Redesigning a minibinder against a Bacillota transcription regulator

The starting design is an 84-residue helical minibinder that rests its third and fourth helices, and the loop between them, against a transcription regulator from Bacillota. Every structure here is computed, and every verdict on binding comes from a prediction about the interface, not a measurement.

Target sequence: MGMEYFGDKLRALRMEKKLTQNDLAARLGIVGASVSSYEKNKQYPSVEVLIQLCQTFDVSADYLLGLSDDKNFNTSTLTEEQLQIVLRLINEFEQSNVLKER

Starting binder: NKAVQVSYDELAELFEDEDDEDLEFQRKMAERISKVKIKSDEEAKEEILKIFNQVNPGPATRRQMIFALRLLVEVFKKLEEANQ

Predicted starting complex, target first:
């Protein structure tokens, strides 16, 4: 795809604010290994962590999820409950893809 | 708890131009979704996922995932309108 992966965007945002992975983890209430895993594209964060990342970096979920170049797709008008449903669907696709590749 | 049904024509507004593989997938998704009555945001997700797996048994591509998410948001909008 012509877009950066979630982890690449997260790493760029973290480095722009001059935070270490452990600094970011402390702000999010998680361990540094989890931030490393997100940045290596090994897993997506939970909805709660995604929202905290949006708040910490003042960016939209659309930007972090690589959805911002679609003019007809915009999560900013979604309720928190609707956004949770969107993320669950994304995770189900990713989990299904892992199983189908094996 | 008003059930909604989004018409094929409404969903067809989401179709991408010119890519025959994506258009066939998009048409099959829209056709099947347009025949389902949906009562809630969670049910919208469940129906879209079910139909996605029927139309595309292999791994989901990013373009297919984005289209499915766009369908979901359209159903969210319809549900919100019905509940006003």
């Amino acid at each position: 795809m012509g877009m950066e992966y979630f982890g690449d965007k997260l790493r760029a945002l973290r480095m722009e604010k001059k935070l270490t992975q452990n600094d970011l983890a402390a702000r999010l209430g998680i361990v540094g290994a989890s931030v490393s895993s997100y940045e290596k594209n090994k897993q997506y964060p939970s909805v709660e962590v995604l929202i905290q990342l949006c708040q910490t970096f003042d960016v939209s979920a659309d930007y972090l999820l690589g959805l911002s170049d679609d003019k007809n797709f915009n999560t900013s008008t979604l309720t928190e409950e609707q956004l949770q449903i969107v993320l669950r669907l994304i995770n189900e696709f990713e989990q299904s893809n892992v199983l189908k590749e094996r | 708890n008003k059930a909604v049904q989004v018409s094929y024509d409404e969903l067809a507004e989401l179709f991408e131009d010119e890519d025959d593989e994506d258009l066939e997938f998009q048409r099959k998704m829209a056709e099947r979704i347009s025949k389902v009555k949906i009562k809630s945001d969670e049910e919208a997700k469940e129906e879209i996922l079910k139909i996605f797996n029927q139309v595309n048994p292999g791994p989901a591509t990013r373009r297919q995932m984005i289209f499915a998410l766009r369908l979901l948001v359209e159903v969210f909008k319809k549900l919100e309108e019905a509940n006003q």

The binder's Leu49, Phe52, Met65, Ala68, Leu69 and Leu72 cover a nonpolar stretch of target helix comprising Val86, Leu89, Ile90 and Phe93. At one end, the binder's Asp41 and Glu80 hydrogen-bond to the target's Gln82; at the other, its loop meets the target's Asn97 and Lys100. Each step changes the best design so far, called the reference, and is compared with it.

Problem 1. What follows from L49Q+L72K, in helices 3 and 4?

Solution. Predicted binding is far weaker. The binder's Leu49 lies against the target's Leu89, Glu92 and Phe93, and its Leu72 against Val86, but the variant cannot be placed with confidence. Burying an amide and a charge on this oily surface is probably costly, though their effects cannot be separated. The reference stays.

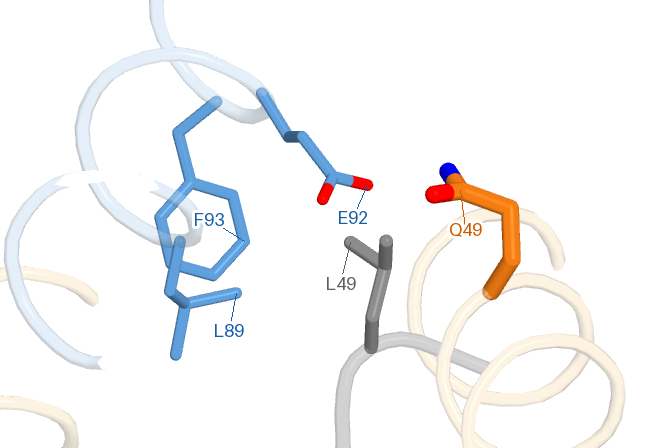
L49Q laid onto the earlier pose near the target's Leu89, Glu92 and Phe93, with the old side chain gray, the new one orange and target residues blue. Throughout, dashed lines are the polar contacts of just the one model drawn; only those that persist from model to model count as bonds in the text.

Problem 2. How does L49A+P59A, in helix 3 and the loop, fare?

Solution. Predicted binding is about the same, so neither change is kept. Ala49 only grazes the target's Leu89 and Glu92, while Ala59 rests on Glu101 instead of Lys100. Leucine's full bulk seems dispensable at 49, at least in this pairing.

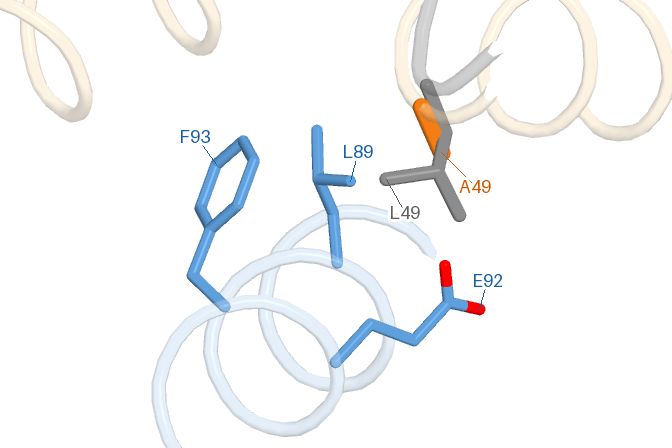
L49A with the target's Leu89, Glu92 and Phe93.

Problem 3. What does E80D do in helix 4?

Solution. Predicted affinity holds level. The shorter acid still hydrogen-bonds to the target's Gln82, so either length appears to serve, although the binder's Leu69 and Arg70 lose touch with the target's Phe73. Glu80 stays.

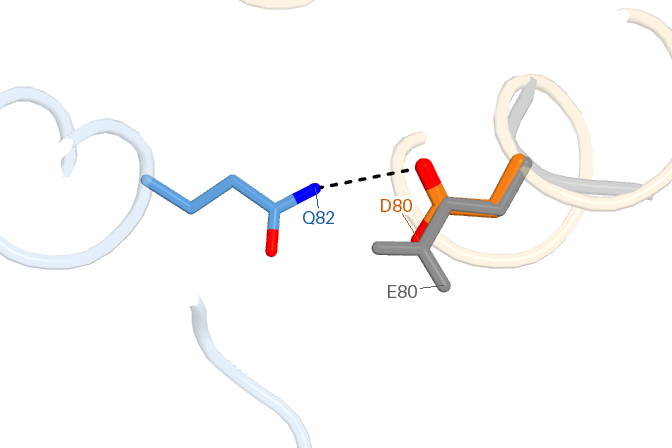
E80D by the target's Gln82, with the old binder laid onto the new pose.

Problem 4. What is the effect of K45R in helix 3?

Solution. Predicted binding hardly moves. Arginine preserves lysine's packing against the target's Ile85 and Leu89 and its salt bridge to Glu92. It also leans on the target's Arg88, where like charges may cancel the benefit of added contact. Lys45 stays.

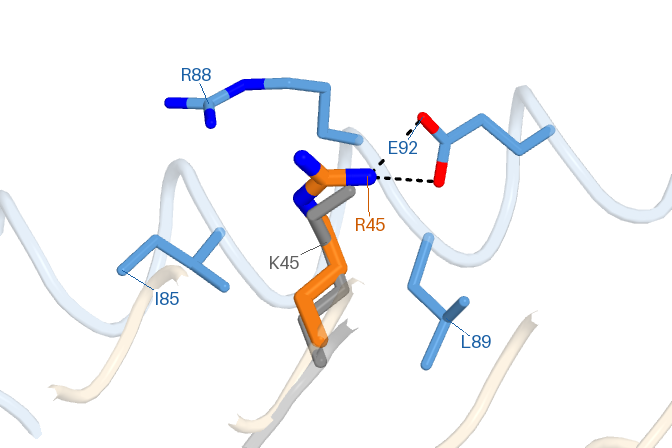
K45R with the target's Ile85, Arg88, Leu89 and Glu92.

Problem 5. What about K45A+P57D, in helix 3 and the loop?

Solution. The pair is computed to be neutral and is dropped. Ala45 gives up the salt bridge to the target's Glu92 and scarcely reaches Ile85 and Leu89. Asp57 loses proline's backbone hydrogen bond to the target's Lys100. Neither interaction looks essential.

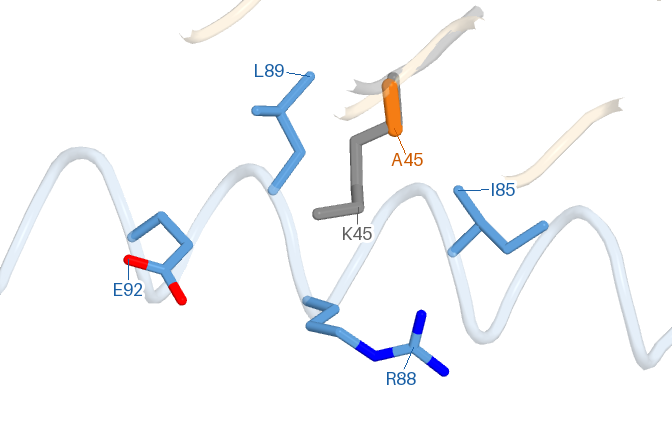
K45A with the target's Ile85, Arg88, Leu89 and Glu92.

Problem 6. Where does D22L+D41L, in helices 2 and 3, lead?

Solution. Predicted affinity is essentially unchanged, as is the reference. Position 22 makes no lasting target contact with either residue. Leu41 trades a hydrogen bond to the target's Gln82 for packing against Glu81, Gln82 and Ile85, apparently an even exchange.

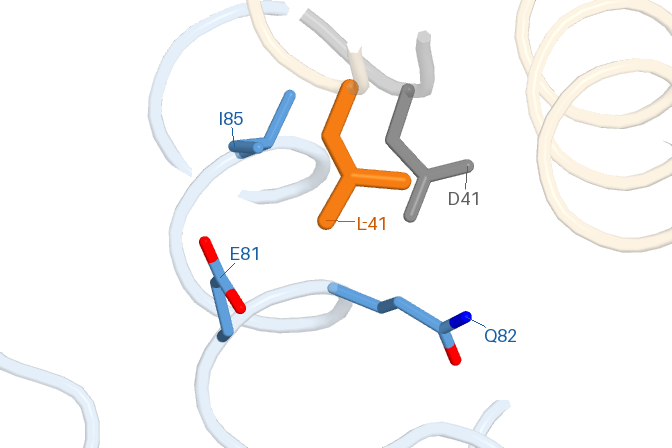
D41L with the target's Glu81, Gln82 and Ile85.

Problem 7. How does L49D+L72R compare with the reference?

Solution. It is predicted to impair binding severely and is discarded. Charges replace the leucines that cover the target's Val86, Leu89 and Phe93, and no reliable pose emerges. Both probably resist burial, and Asp49 might repel the target's Glu92, but neither is tested alone.

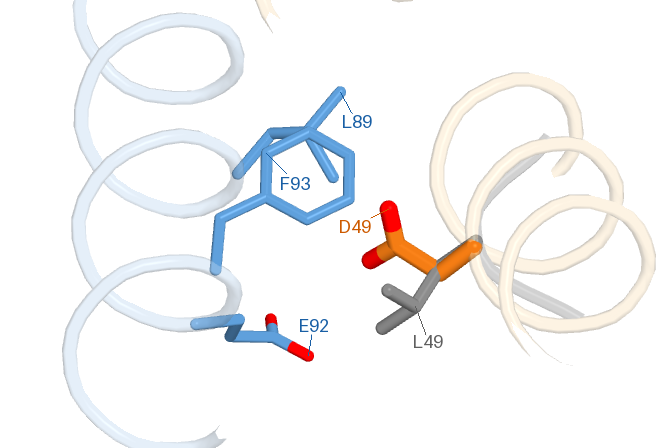
L49D laid onto the earlier pose near the target's Leu89, Glu92 and Phe93.

Problem 8. What comes of V73F in helix 4?

Solution. Predicted binding stays much as it is. The ring touches the same target residues as valine, Phe73 and Leu78, suggesting room for a larger nonpolar group but no reward for it. The binder keeps Val73.

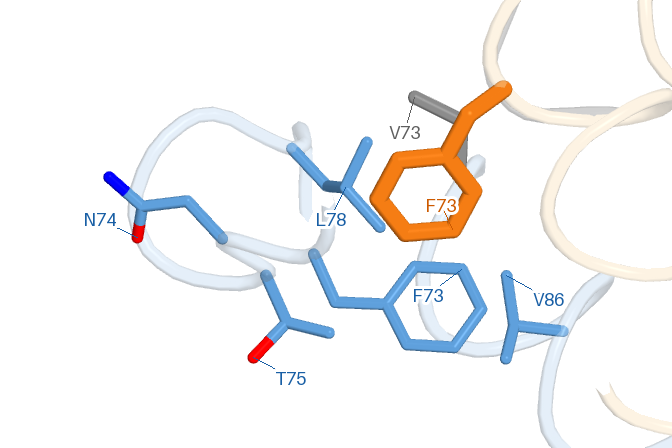
V73F near the target's Phe73, Leu78 and Val86.

Problem 9. What does P59K+M65P do in the loop and helix 4?

Solution. Predicted affinity is about level, and the pair is set aside. Lys59 merely brushes the target's Lys100, while Pro65, like methionine, packs against Phe93. The pose shifts: the binder's Arg62 gains a hydrogen bond to the target's Tyr5, and its Ala60 loses one to Asn97, perhaps balancing out.

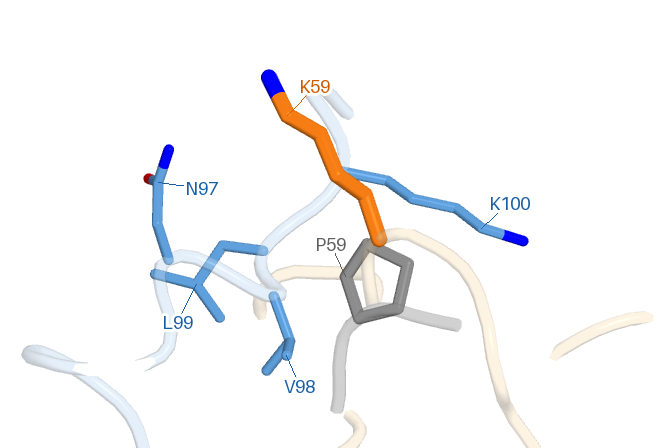
P59K near the target's Asn97, Val98, Leu99 and Lys100.

Problem 10. What follows from L23M+F52Y, in helices 2 and 3?

Solution. Predicted binding is stronger, and this becomes the reference. Position 23 has no steady target contact before or after. Tyr52 retains the ring packing against the target's Phe93 and adds a hydrogen bond to Asn97. The binder's Asn53 also gains one to the target's Ser96, though Gly58 loses its backbone bond to Lys100. Tyrosine plausibly suits this border between nonpolar and polar surface, but this step alone cannot assign the credit.

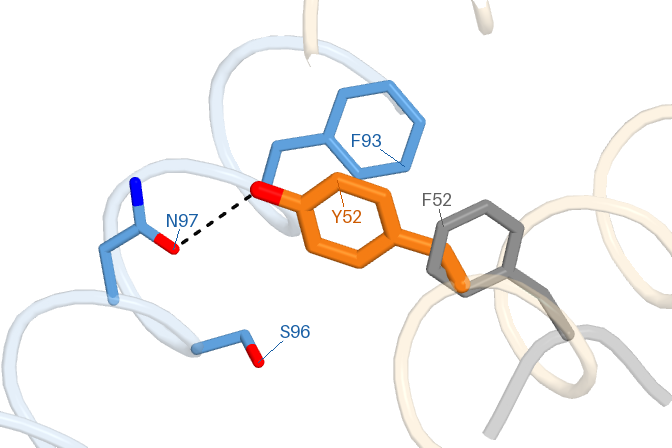
F52Y with the target's Phe93, Ser96 and Asn97.

Problem 11. How does A68F+F76Q, both in helix 4, fare?

Solution. The pair is computed to be unfavorable and is not kept. Phe68 touches the target's Phe93 as alanine does, but the binder's Leu69 loses that contact. Gln76 makes a backbone hydrogen bond with the target's Gln82 while surrendering phenylalanine's packing on Leu78 and Ile85. Crowding at 68, lost nonpolar cover at 76, or both could be responsible.

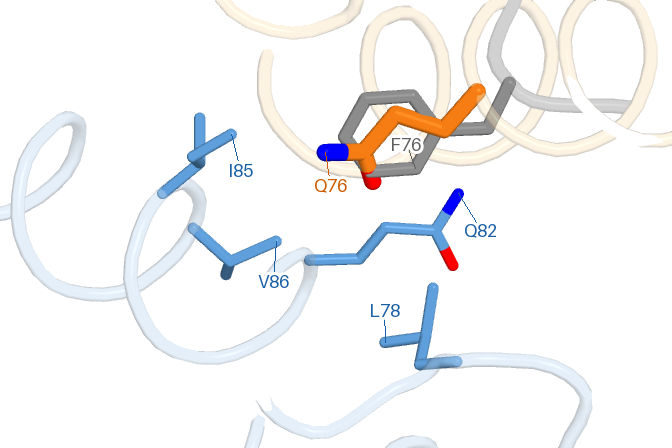
F76Q with the target's Leu78, Gln82, Ile85 and Val86.

Problem 12. What is the effect of P57F+T61S in the loop?

Solution. Predicted affinity rises, and both changes join the reference. The binder's Pro57 only skims the target's Lys100, and Phe57 has no steady partner; neither has threonine or serine at 61. The contacts do not explain the result.

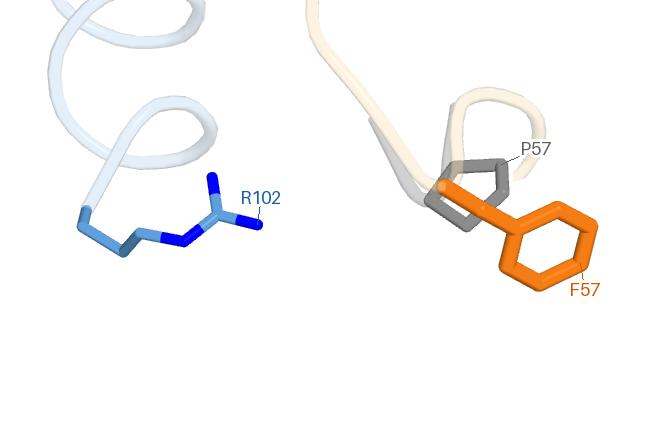
P57F with the target's Arg102.

Problem 13. What happens with Y52F?

Solution. This is predicted to diminish binding, so Tyr52 stays. Phenylalanine still lies against the target's Phe93, but the hydrogen bond to Asn97 disappears, as does that between the binder's Asn53 and the target's Ser96. Since only the hydroxyl is removed, this isolates its value and suggests it contributes in step 10.

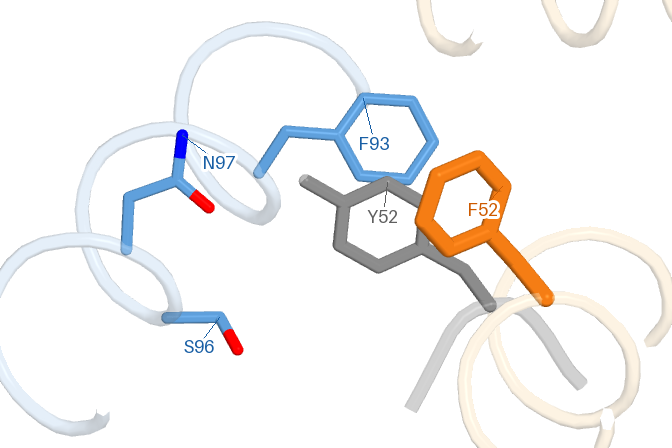
Y52F with the target's Phe93, Ser96 and Asn97.

Problem 14. What does M65Q do in helix 4?

Solution. Predicted affinity falls sharply, and Met65 stays. Glutamine still touches the target's Phe93 and even adds a hydrogen bond to Asn97. However, the binder's Leu49 comes away from the target's Glu92 and Phe93, and its Asn53 from Ser96. Since proline is tolerated in step 9, the likely trouble is a polar amide in a nonpolar site, which the new bond does not repay.

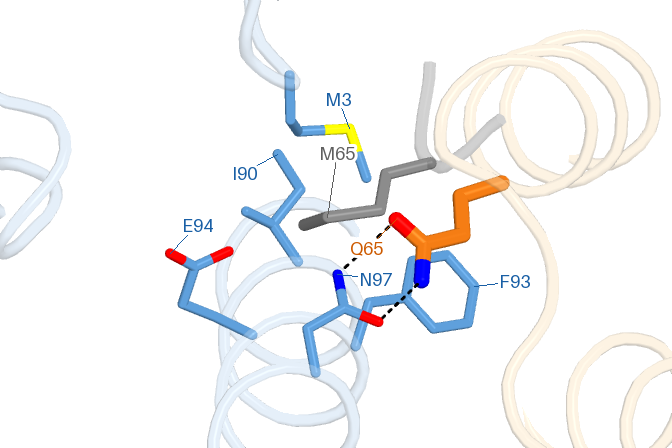
M65Q near the target's Ile90, Phe93, Glu94 and Asn97.

Problem 15. How does D22L+Y52F compare with the reference?

Solution. Predicted binding is weaker, and the pair is dropped. Position 22 again finds no steady partner. Phe52 keeps its contact with the target's Phe93, but the binder loses hydrogen bonds to Asn97, Ser96 and, from Asn56, Lys100. Given step 13, the missing hydroxyl is the probable cause.

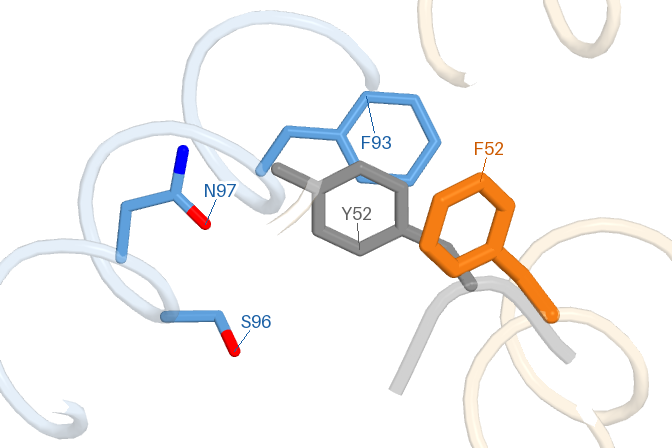
Y52F beside the target's Phe93, Ser96 and Asn97.

Problem 16. What comes of P59R in the loop?

Solution. It is predicted to boost binding and is carried forward. Proline rests against the target's Asn97, Lys100 and Glu101; arginine keeps the Asn97 contact and forms a salt bridge with Glu101. The binder's Met65 also gains contact with the target's Glu94. The charge pairing probably helps. Lysine makes no such bridge in step 9, though it comes with another change and a shifted pose.

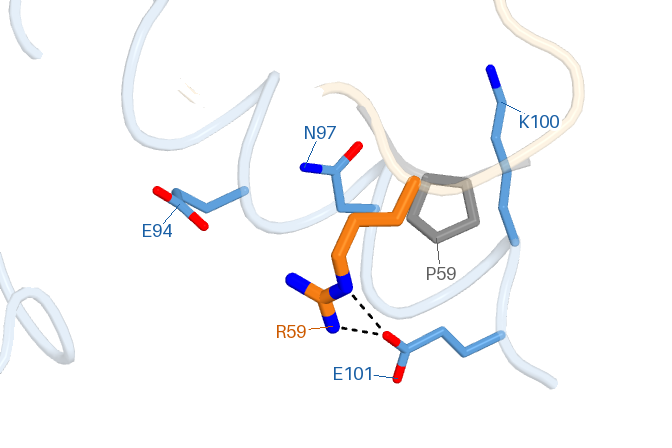
P59R with the target's Glu94, Asn97, Lys100 and Glu101.

This last reference is the best design overall. It carries L23M+F52Y+P57F+P59R+T61S, its modelled interface is confident, and its predicted binding is far stronger than that of the starting design.

Final binder: NKAVQVSYDELAELFEDEDDEDMEFQRKMAERISKVKIKSDEEAKEEILKIYNQVNFGRASRRQMIFALRLLVEVFKKLEEANQ

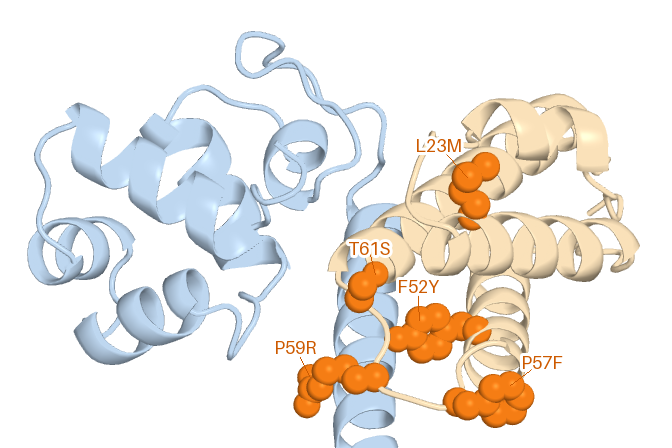
The whole final complex, with the target pale blue, the binder pale orange and side chains that differ from the start as orange spheres.

The predictions favor a nonpolar center, with binder positions 49, 65, 69 and 72 covering the target's Val86, Leu89, Ile90 and Phe93. They disfavor glutamine at 65, polar or charged residues at 49 and 72 together, and the combination of a bulky 68 with a polar 76, so Ala68 and Phe76 are the safer choices.

Toward the end of that target helix, the predictions favor well-placed polar groups: tyrosine at binder position 52, with its ring on Phe93 and its hydroxyl toward Asn97, and arginine at 59, paired with Glu101. Phe57 with Ser61 is also favored, for unclear reasons. Binder positions 41, 45, 73 and 80 accept the substitutions tried with little predicted effect. Extra hydrogen bonds are best sought where they leave the nonpolar packing intact.